User: The target is the transcriptional regulator AbiEi antitoxin N-terminal domain-containing protein from Pseudomonadota: MQQTAWGAWDWWLLYASNERAMFEVLQDVPAKESIYEADVLMQGLGNLRPARVTTLLKACASVKVKRLFLALAERHQHQWLAHLDLAEVDLGKGKRMLAPGGKLHPKYLITLPADLDDHTR

The starting minibinder is: DRLDPFEDPSYLNLSSKEFKKVFKKASKEVEREGEQATSEEEYRRYRKESLMLSGYENKYEKAKAAEAAQ

Predicted starting complex, target first:
Amino acid sequence: MQQTAWGAWDWWLLYASNERAMFEVLQDVPAKESIYEADVLMQGLGNLRPARVTTLLKACASVKVKRLFLALAERHQHQWLAHLDLAEVDLGKGKRMLAPGGKLHPKYLITLPADLDDHTR
Amino acid sequence: DRLDPFEDPSYLNLSSKEFKKVFKKASKEVEREGEQATSEEEYRRYRKESLMLSGYENKYEKAKAAEAAQ
């Protein structure tokens, strides 16, 4: 478990929650999980709890995972997104390339596949 | 299997009571099998199924809210 995006914290005891599960999926993107499937999974997460999402965002060490989470959530316009407290969430600096040849998300500065909008919306 | 009741959109027509019963059964099966996973690949599969169930529940709730708003 040394290779987790969450540093030394052992959060496996919380993995029953969908908030935690979604972060873990994104940790495995793109090497072990498809970004397209991750987008479909995020589409269905309309009932996430903002305080728990905020806790996970603050604890997450991976700029990639945090940016993916927020970019995918914003694509689906989830109501809980507006209730997140992002003031102390470190989103890093500069652009991040998830996949070569992708389209840059204008707010979170991470590239996503150009055909993602055609697949889900 | 565990998600078979949701492969067809007919679950959207279930009453709230029927949906809760089907959803609870599927959720317990996915949770139990995830807790018994012996490999990372098995864990990731059951984790994904839990997220998929949340998606089916969300779609059901949206469909019922839309019907109520008519």

Reply: All structures and binding effects here are computed predictions, not measurements.

User: What do the binder mutations Y43K and S50I do? In helix 3, Y43 lies against target W12, Y15 and E24, hydrogen-bonding to E24, while S50 hydrogen-bonds to target N18.

Reply: Predicted binding is stronger, so this candidate becomes the baseline. K43 has no lasting partner, but I50 meets target A16 and A21. Covering these alanines with a hydrophobic side chain may outweigh the lost bonds.

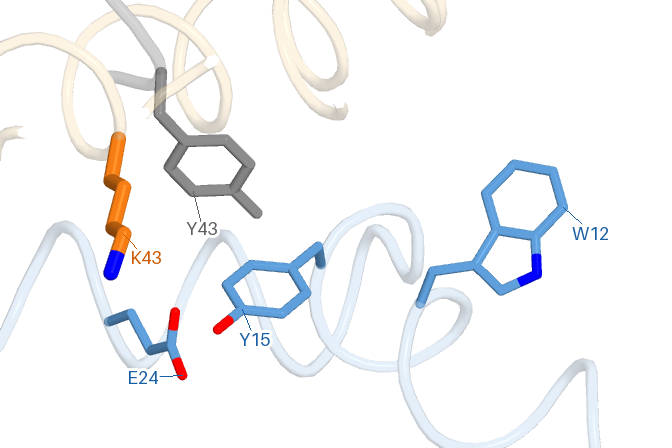
Y43K near target W12, Y15 and E24, with the old side chain gray, the new orange and target residues blue. Dashes in these pictures mark polar contacts in a single prediction; the description keeps to bonds found in a majority of the models.

User: What about R47A with M52R? R47 rests against target E24, and M52 grazes target L41.

Reply: Predicted affinity falls sharply. A47 contacts target Y15 and A21, and R52 forms a salt bridge with E37. That gain apparently cannot offset losing the E24 contact or accommodating arginine at 52.

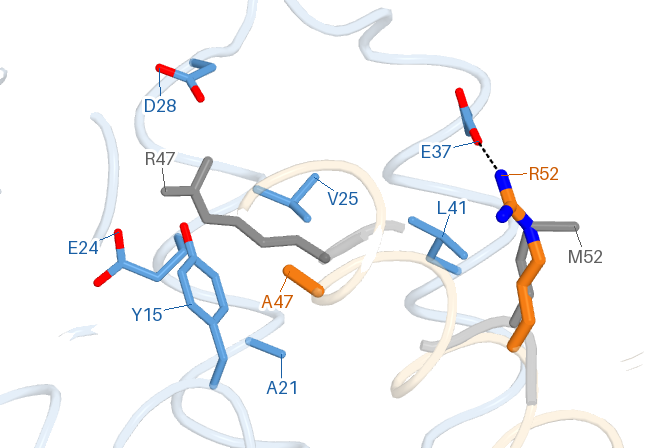
R47A and M52R near target Y15, A21, E24 and E37.

User: And R44S, I50V, L51M and E61D? On the target, R44 contacts D28, K32 and E33, I50 covers A16 and A21, L51 nestles among N18, A21, M22, L41 and L45, and E61 brushes N47.

Reply: They are predicted to weaken binding. M51 keeps similar neighbors and D61 has none. S44 trades a salt bridge with target E33 for a hydrogen bond, and V50 hardly reaches the surface, so those shorter side chains may be responsible.

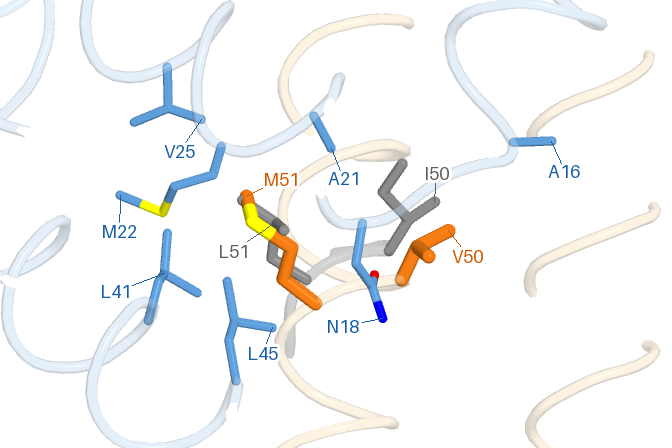
L51M and I50V near target A16, A21, M22 and L41.

User: How about E31M, K48R, G55K and E61N? E31, in helix 2, touches target W12, and K48 forms salt bridges with target E33 and E37. G55 and E61 skim target G44 and N47, respectively.

Reply: This is predicted to be very damaging, with no reliable bound arrangement. Lysine may not fit where glycine sat, but no mutation is isolated.

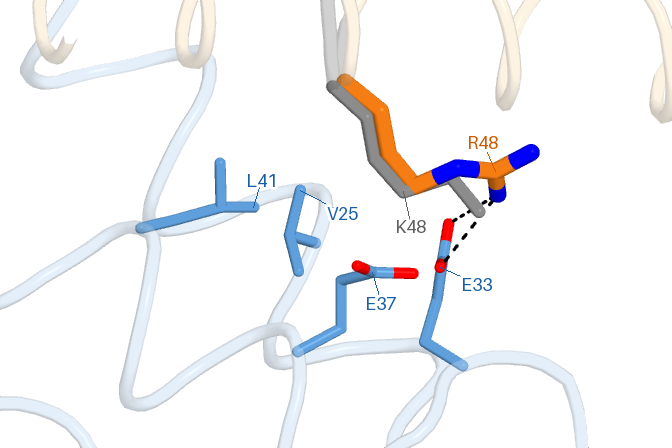
K48R near target E33, E37 and L41.

User: What happens with R47N, E49Q, S54A and N58Q? R47 touches target E24, E49 has no partner, S54 hydrogen-bonds to target N18, and N58 grazes target G44, G46 and N47.

Reply: Predicted affinity rises, and all four enter the baseline. Binder N47 hydrogen-bonds to target E24 and touches A21, Q49 stays free, and A54 gives up the N18 bond. Q58 hydrogen-bonds to the backbone of target Q43 and G46, suggesting that glutamine's extra reach helps.

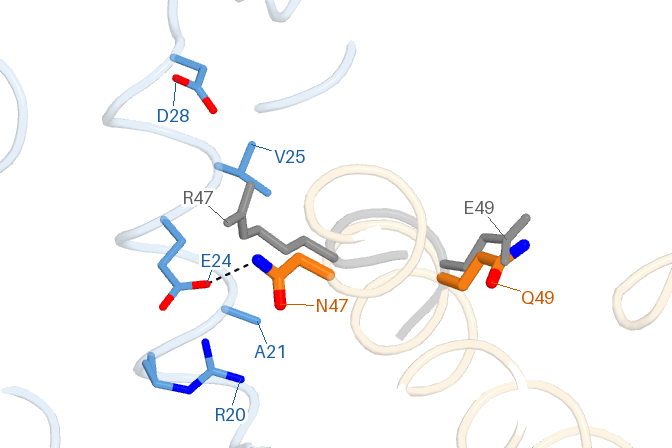
R47N and E49Q near target R20, A21 and E24.

User: And N47V with L51F? Binder N47 bonds to target E24, and L51 occupies the patch around target M22, L41 and L45.

Reply: Predicted binding is much weaker, and the binder finds no convincing placement. Valine's side chain cannot hydrogen-bond, and phenylalanine may overfill the patch.

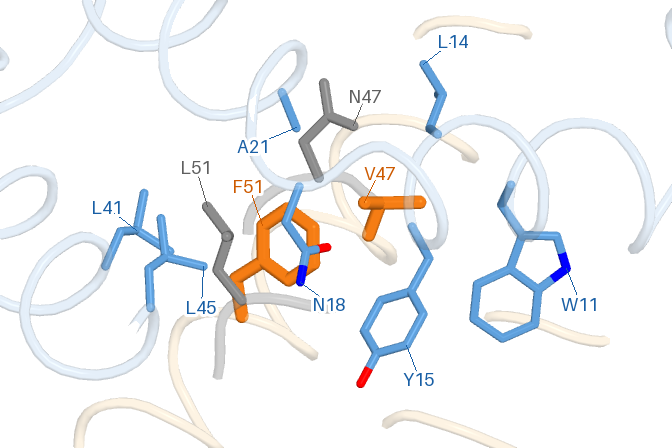
L51F and N47V near target N18, A21, L41 and L45.

User: What about E31P and N47D? E31 now brushes target L14, while binder N47 contacts target A21 and E24.

Reply: The pair is predicted to be damaging. P31 loses contact, and D47 keeps A21 but puts a negative charge beside target E24. Repulsion is plausible, as is proline disturbing helix 2.

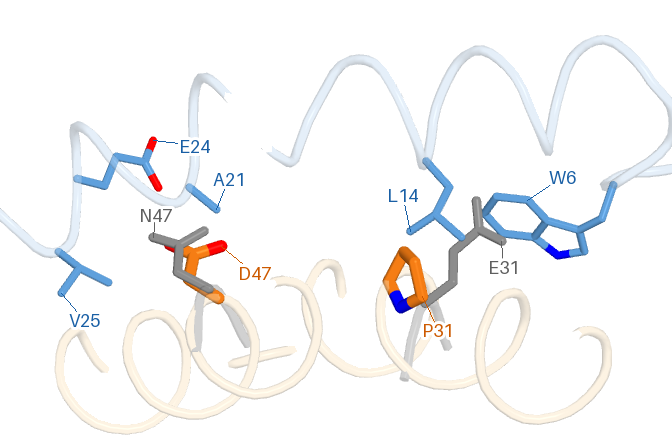
N47D and E31P near target L14, A21 and E24.

User: How do N13K, K28R, E35R and M52Q fare? Binder N13 and K28 lack partners, E35 skims target D10 and L13, and M52 skims target L41.

Reply: They are predicted to be tolerated, with little change, and the baseline stays. R35 meets target W12, Q52 grazes E37 and L41, and the other two stay free. These positions seem peripheral.

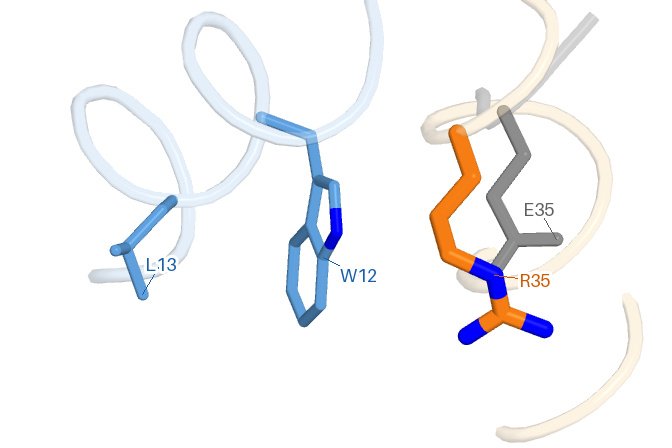
E35R near target W12 and L13.

User: And K43L, Y46V, I50L and A54L? K43 is free. On the target, Y46 touches L13 and A16, I50 touches A21, and A54 lightly meets N18, G44 and L45.

Reply: Predicted affinity drops steeply, with no dependable complex. Crowding at 54 is one possibility, though four simultaneous mutations obscure the cause.

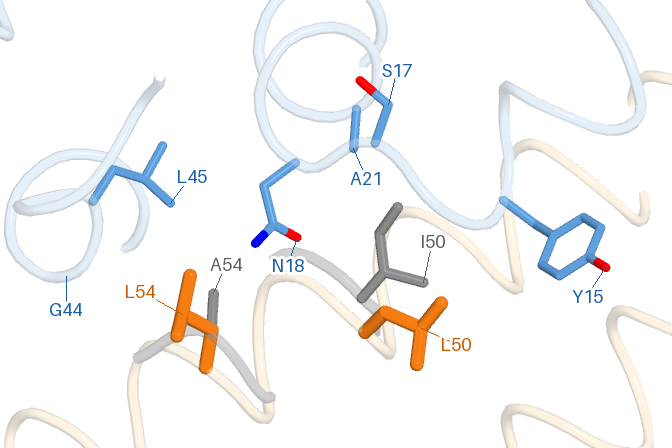
A54L and I50L near target N18, A21, G44 and L45.

User: What of A54T with Q58Y? A54 sits close to target N18, and Q58 bonds to the backbone of target Q43 and G46.

Reply: Predicted binding is weaker. T54 hydrogen-bonds to target N18, while Y58 lies against G44 and G46 without either backbone bond. Those two bonds may be worth more than the new contacts.

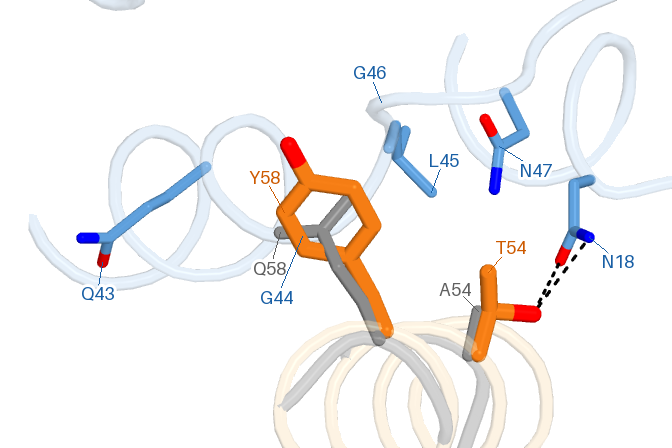
Q58Y and A54T near target N18, Q43, G44 and G46.

User: And A54L with Q58E, replacing those same residues?

Reply: These are predicted to weaken binding greatly. L54 presses against target N18 and L45, and E58 keeps the G46 bond but loses Q43. Glutamate lacks glutamine's hydrogen-bond donor, and leucine may be too bulky here.

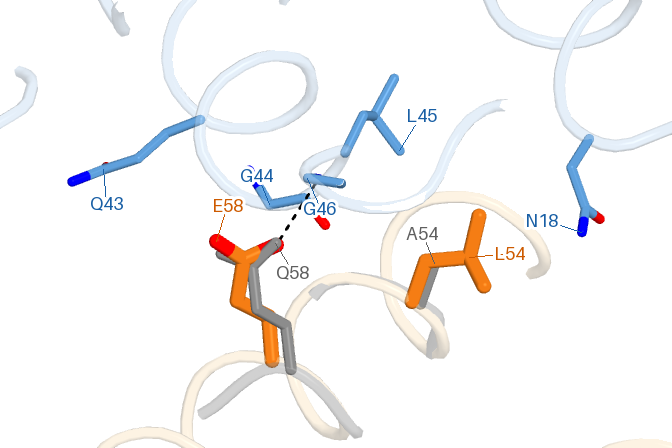
Q58E and A54L near target N18, Q43, L45 and G46.

User: How about R44Y, Y46W, N47Q and E61A? On the target, R44 pairs with E33, Y46 touches L13 and A16, binder N47 bonds to E24, and E61 grazes the target's own N47.

Reply: The set is predicted to be severely damaging, leaving the binding geometry uncertain. Losing the positive charge or adding bulk could explain it.

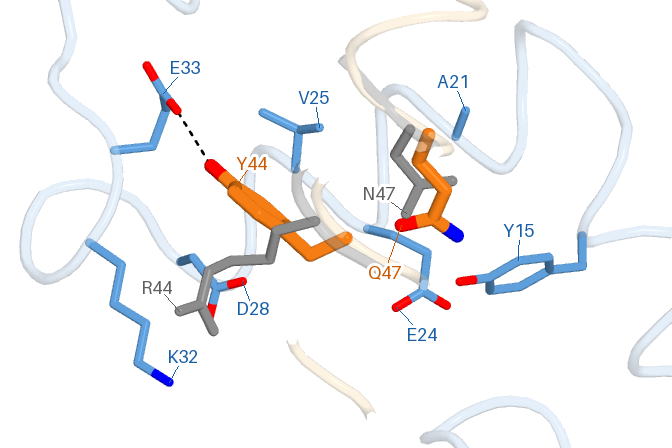
R44Y and N47Q near target E24, D28 and E33.

User: What about G34L, N47Y, I50M and L51F? G34 brushes target L13, and the other three all contact target A21.

Reply: Predicted binding is far weaker, with no trustworthy placement. Both L51F candidates behave this way, which hints at crowding, but both also replace binder N47.

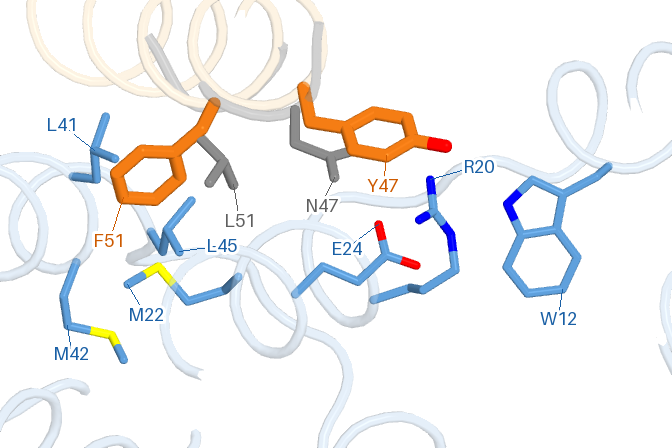
L51F and N47Y near target M22, E24, L41 and L45.

User: And E31D with E35T? E31 skims target L14, and E35 skims target D10 and L13.

Reply: Predicted affinity is essentially unchanged, so the baseline stands. Neither new residue holds a contact, suggesting that the old ones contribute little.

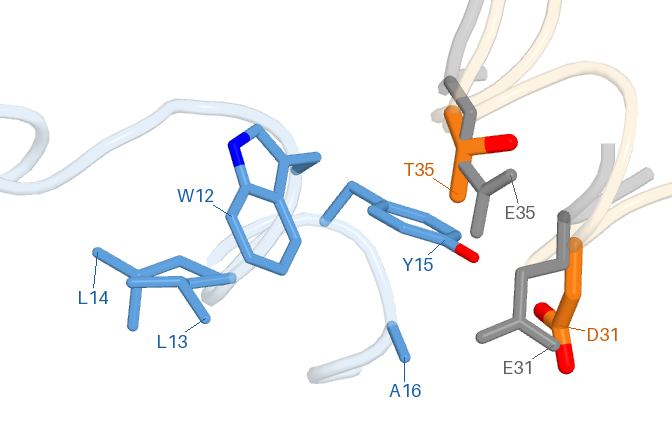
E31D and E35T near target L13 and L14.

User: What do D1S, R2P, K24D and E35R do? Binder D1 and R2, in the opening loop, and K24, in helix 2, have no partners. E35 grazes target D10 and L13.

Reply: They are predicted to be advantageous and join the baseline. The first three stay free, R35 brushes target Y15, and binder K43 now meets target W11. These contacts do not clearly explain the gain, since E35R and that W11 contact also occur in an earlier neutral candidate.

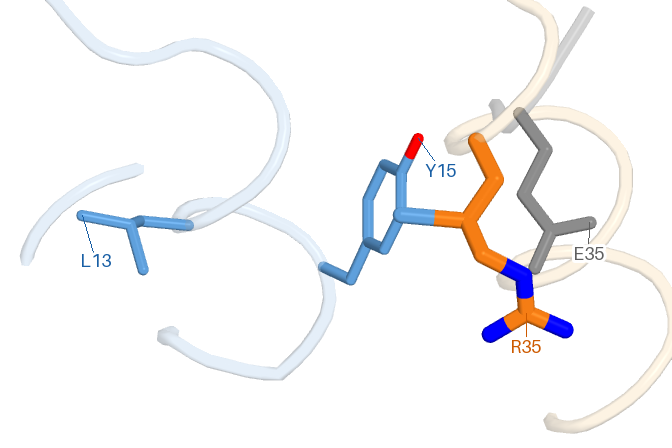
E35R near target L13 and Y15.

User: How about R44Q, Y46P, N47D and Q58N? On the target, R44 touches D28 and E33, Y46 now bonds to the Y15 backbone, binder N47 touches A21, and Q58 bonds to Q43 and G46.

Reply: Predicted affinity falls a long way. Q44 bonds to target D28, and D47 pairs with R20 but sits near the like-charged E24. P46 loses contact and may distort helix 3, while N58 seems too short for the backbone bonds.

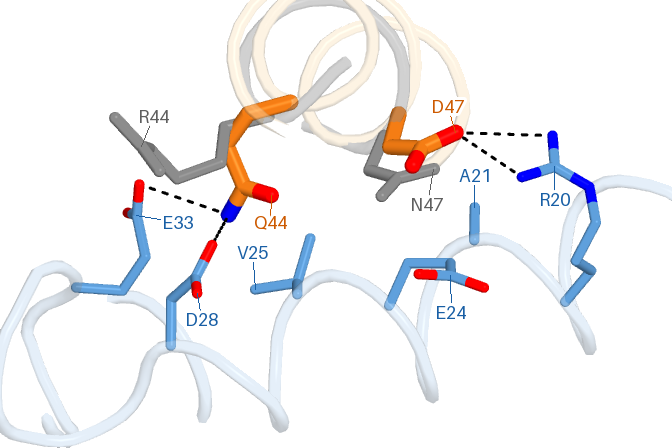
N47D and R44Q near target R20, E24 and D28.

User: And Y46V with K62E? Y46 lies against target Y15 and bonds to its backbone, while K62 is free.

Reply: They are predicted to be tolerated, with no clear change, and are not kept. The binder shifts, V46 meets target W11, and E62 stays free. Tyrosine therefore seems replaceable at 46.

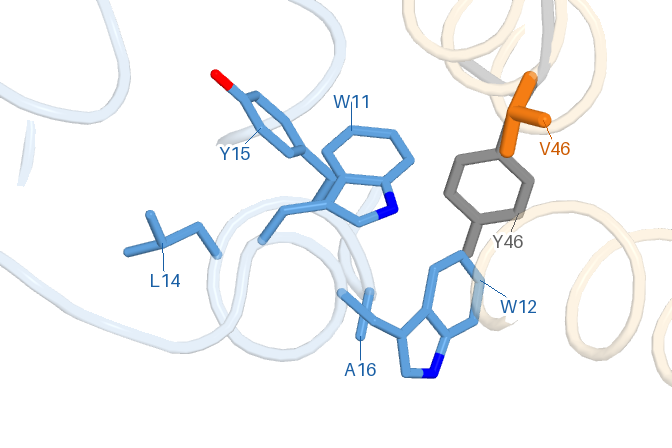
Y46V near target W11 and Y15.

User: Which design is best overall?

Reply: The baseline carrying D1S, R2P, K24D, E35R, Y43K, R47N, E49Q, S50I, S54A and N58Q has a confidently modelled interface and far stronger predicted binding than the start: SPLDPFEDPSYLNLSSKEFKKVFDKASKEVEREGRQATSEEEKRRYNKQILMLAGYEQKYEKAKAAEAAQ

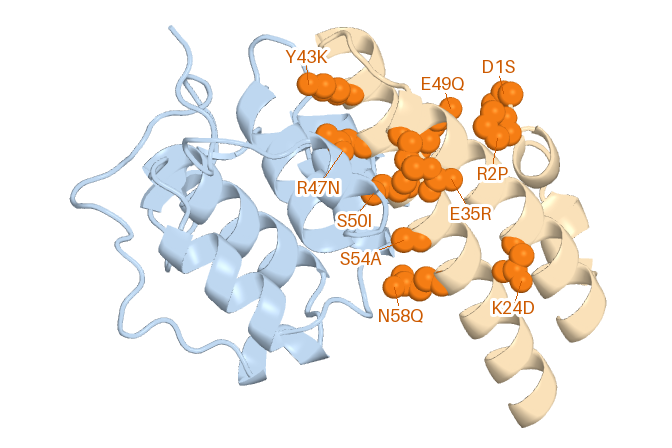
The final complex, target pale blue and binder pale orange, with side chains differing from the start as orange spheres.

User: What does this target want from a binder?

Reply: The predictions favor an interface carried by binder helix 3, though every inference rests on grouped mutations. Its center is hydrophobic, with L51 against target M22, L41 and L45, and I50 over target A21. On one side, positive R44 and K48 face the target's acidic D28, E33 and E37, and a neutral, polar asparagine suits binder position 47. On the other, a small residue suits 54, and Q58 reaches the backbone of target Q43 and G46. Binder positions 31, 35 and 46 allow some variation.

The predictions argue against phenylalanine at 51, leucine at 54, aspartate at 47 near target E24, proline within the contacting helices, and replacements at 58 that lose backbone bonds.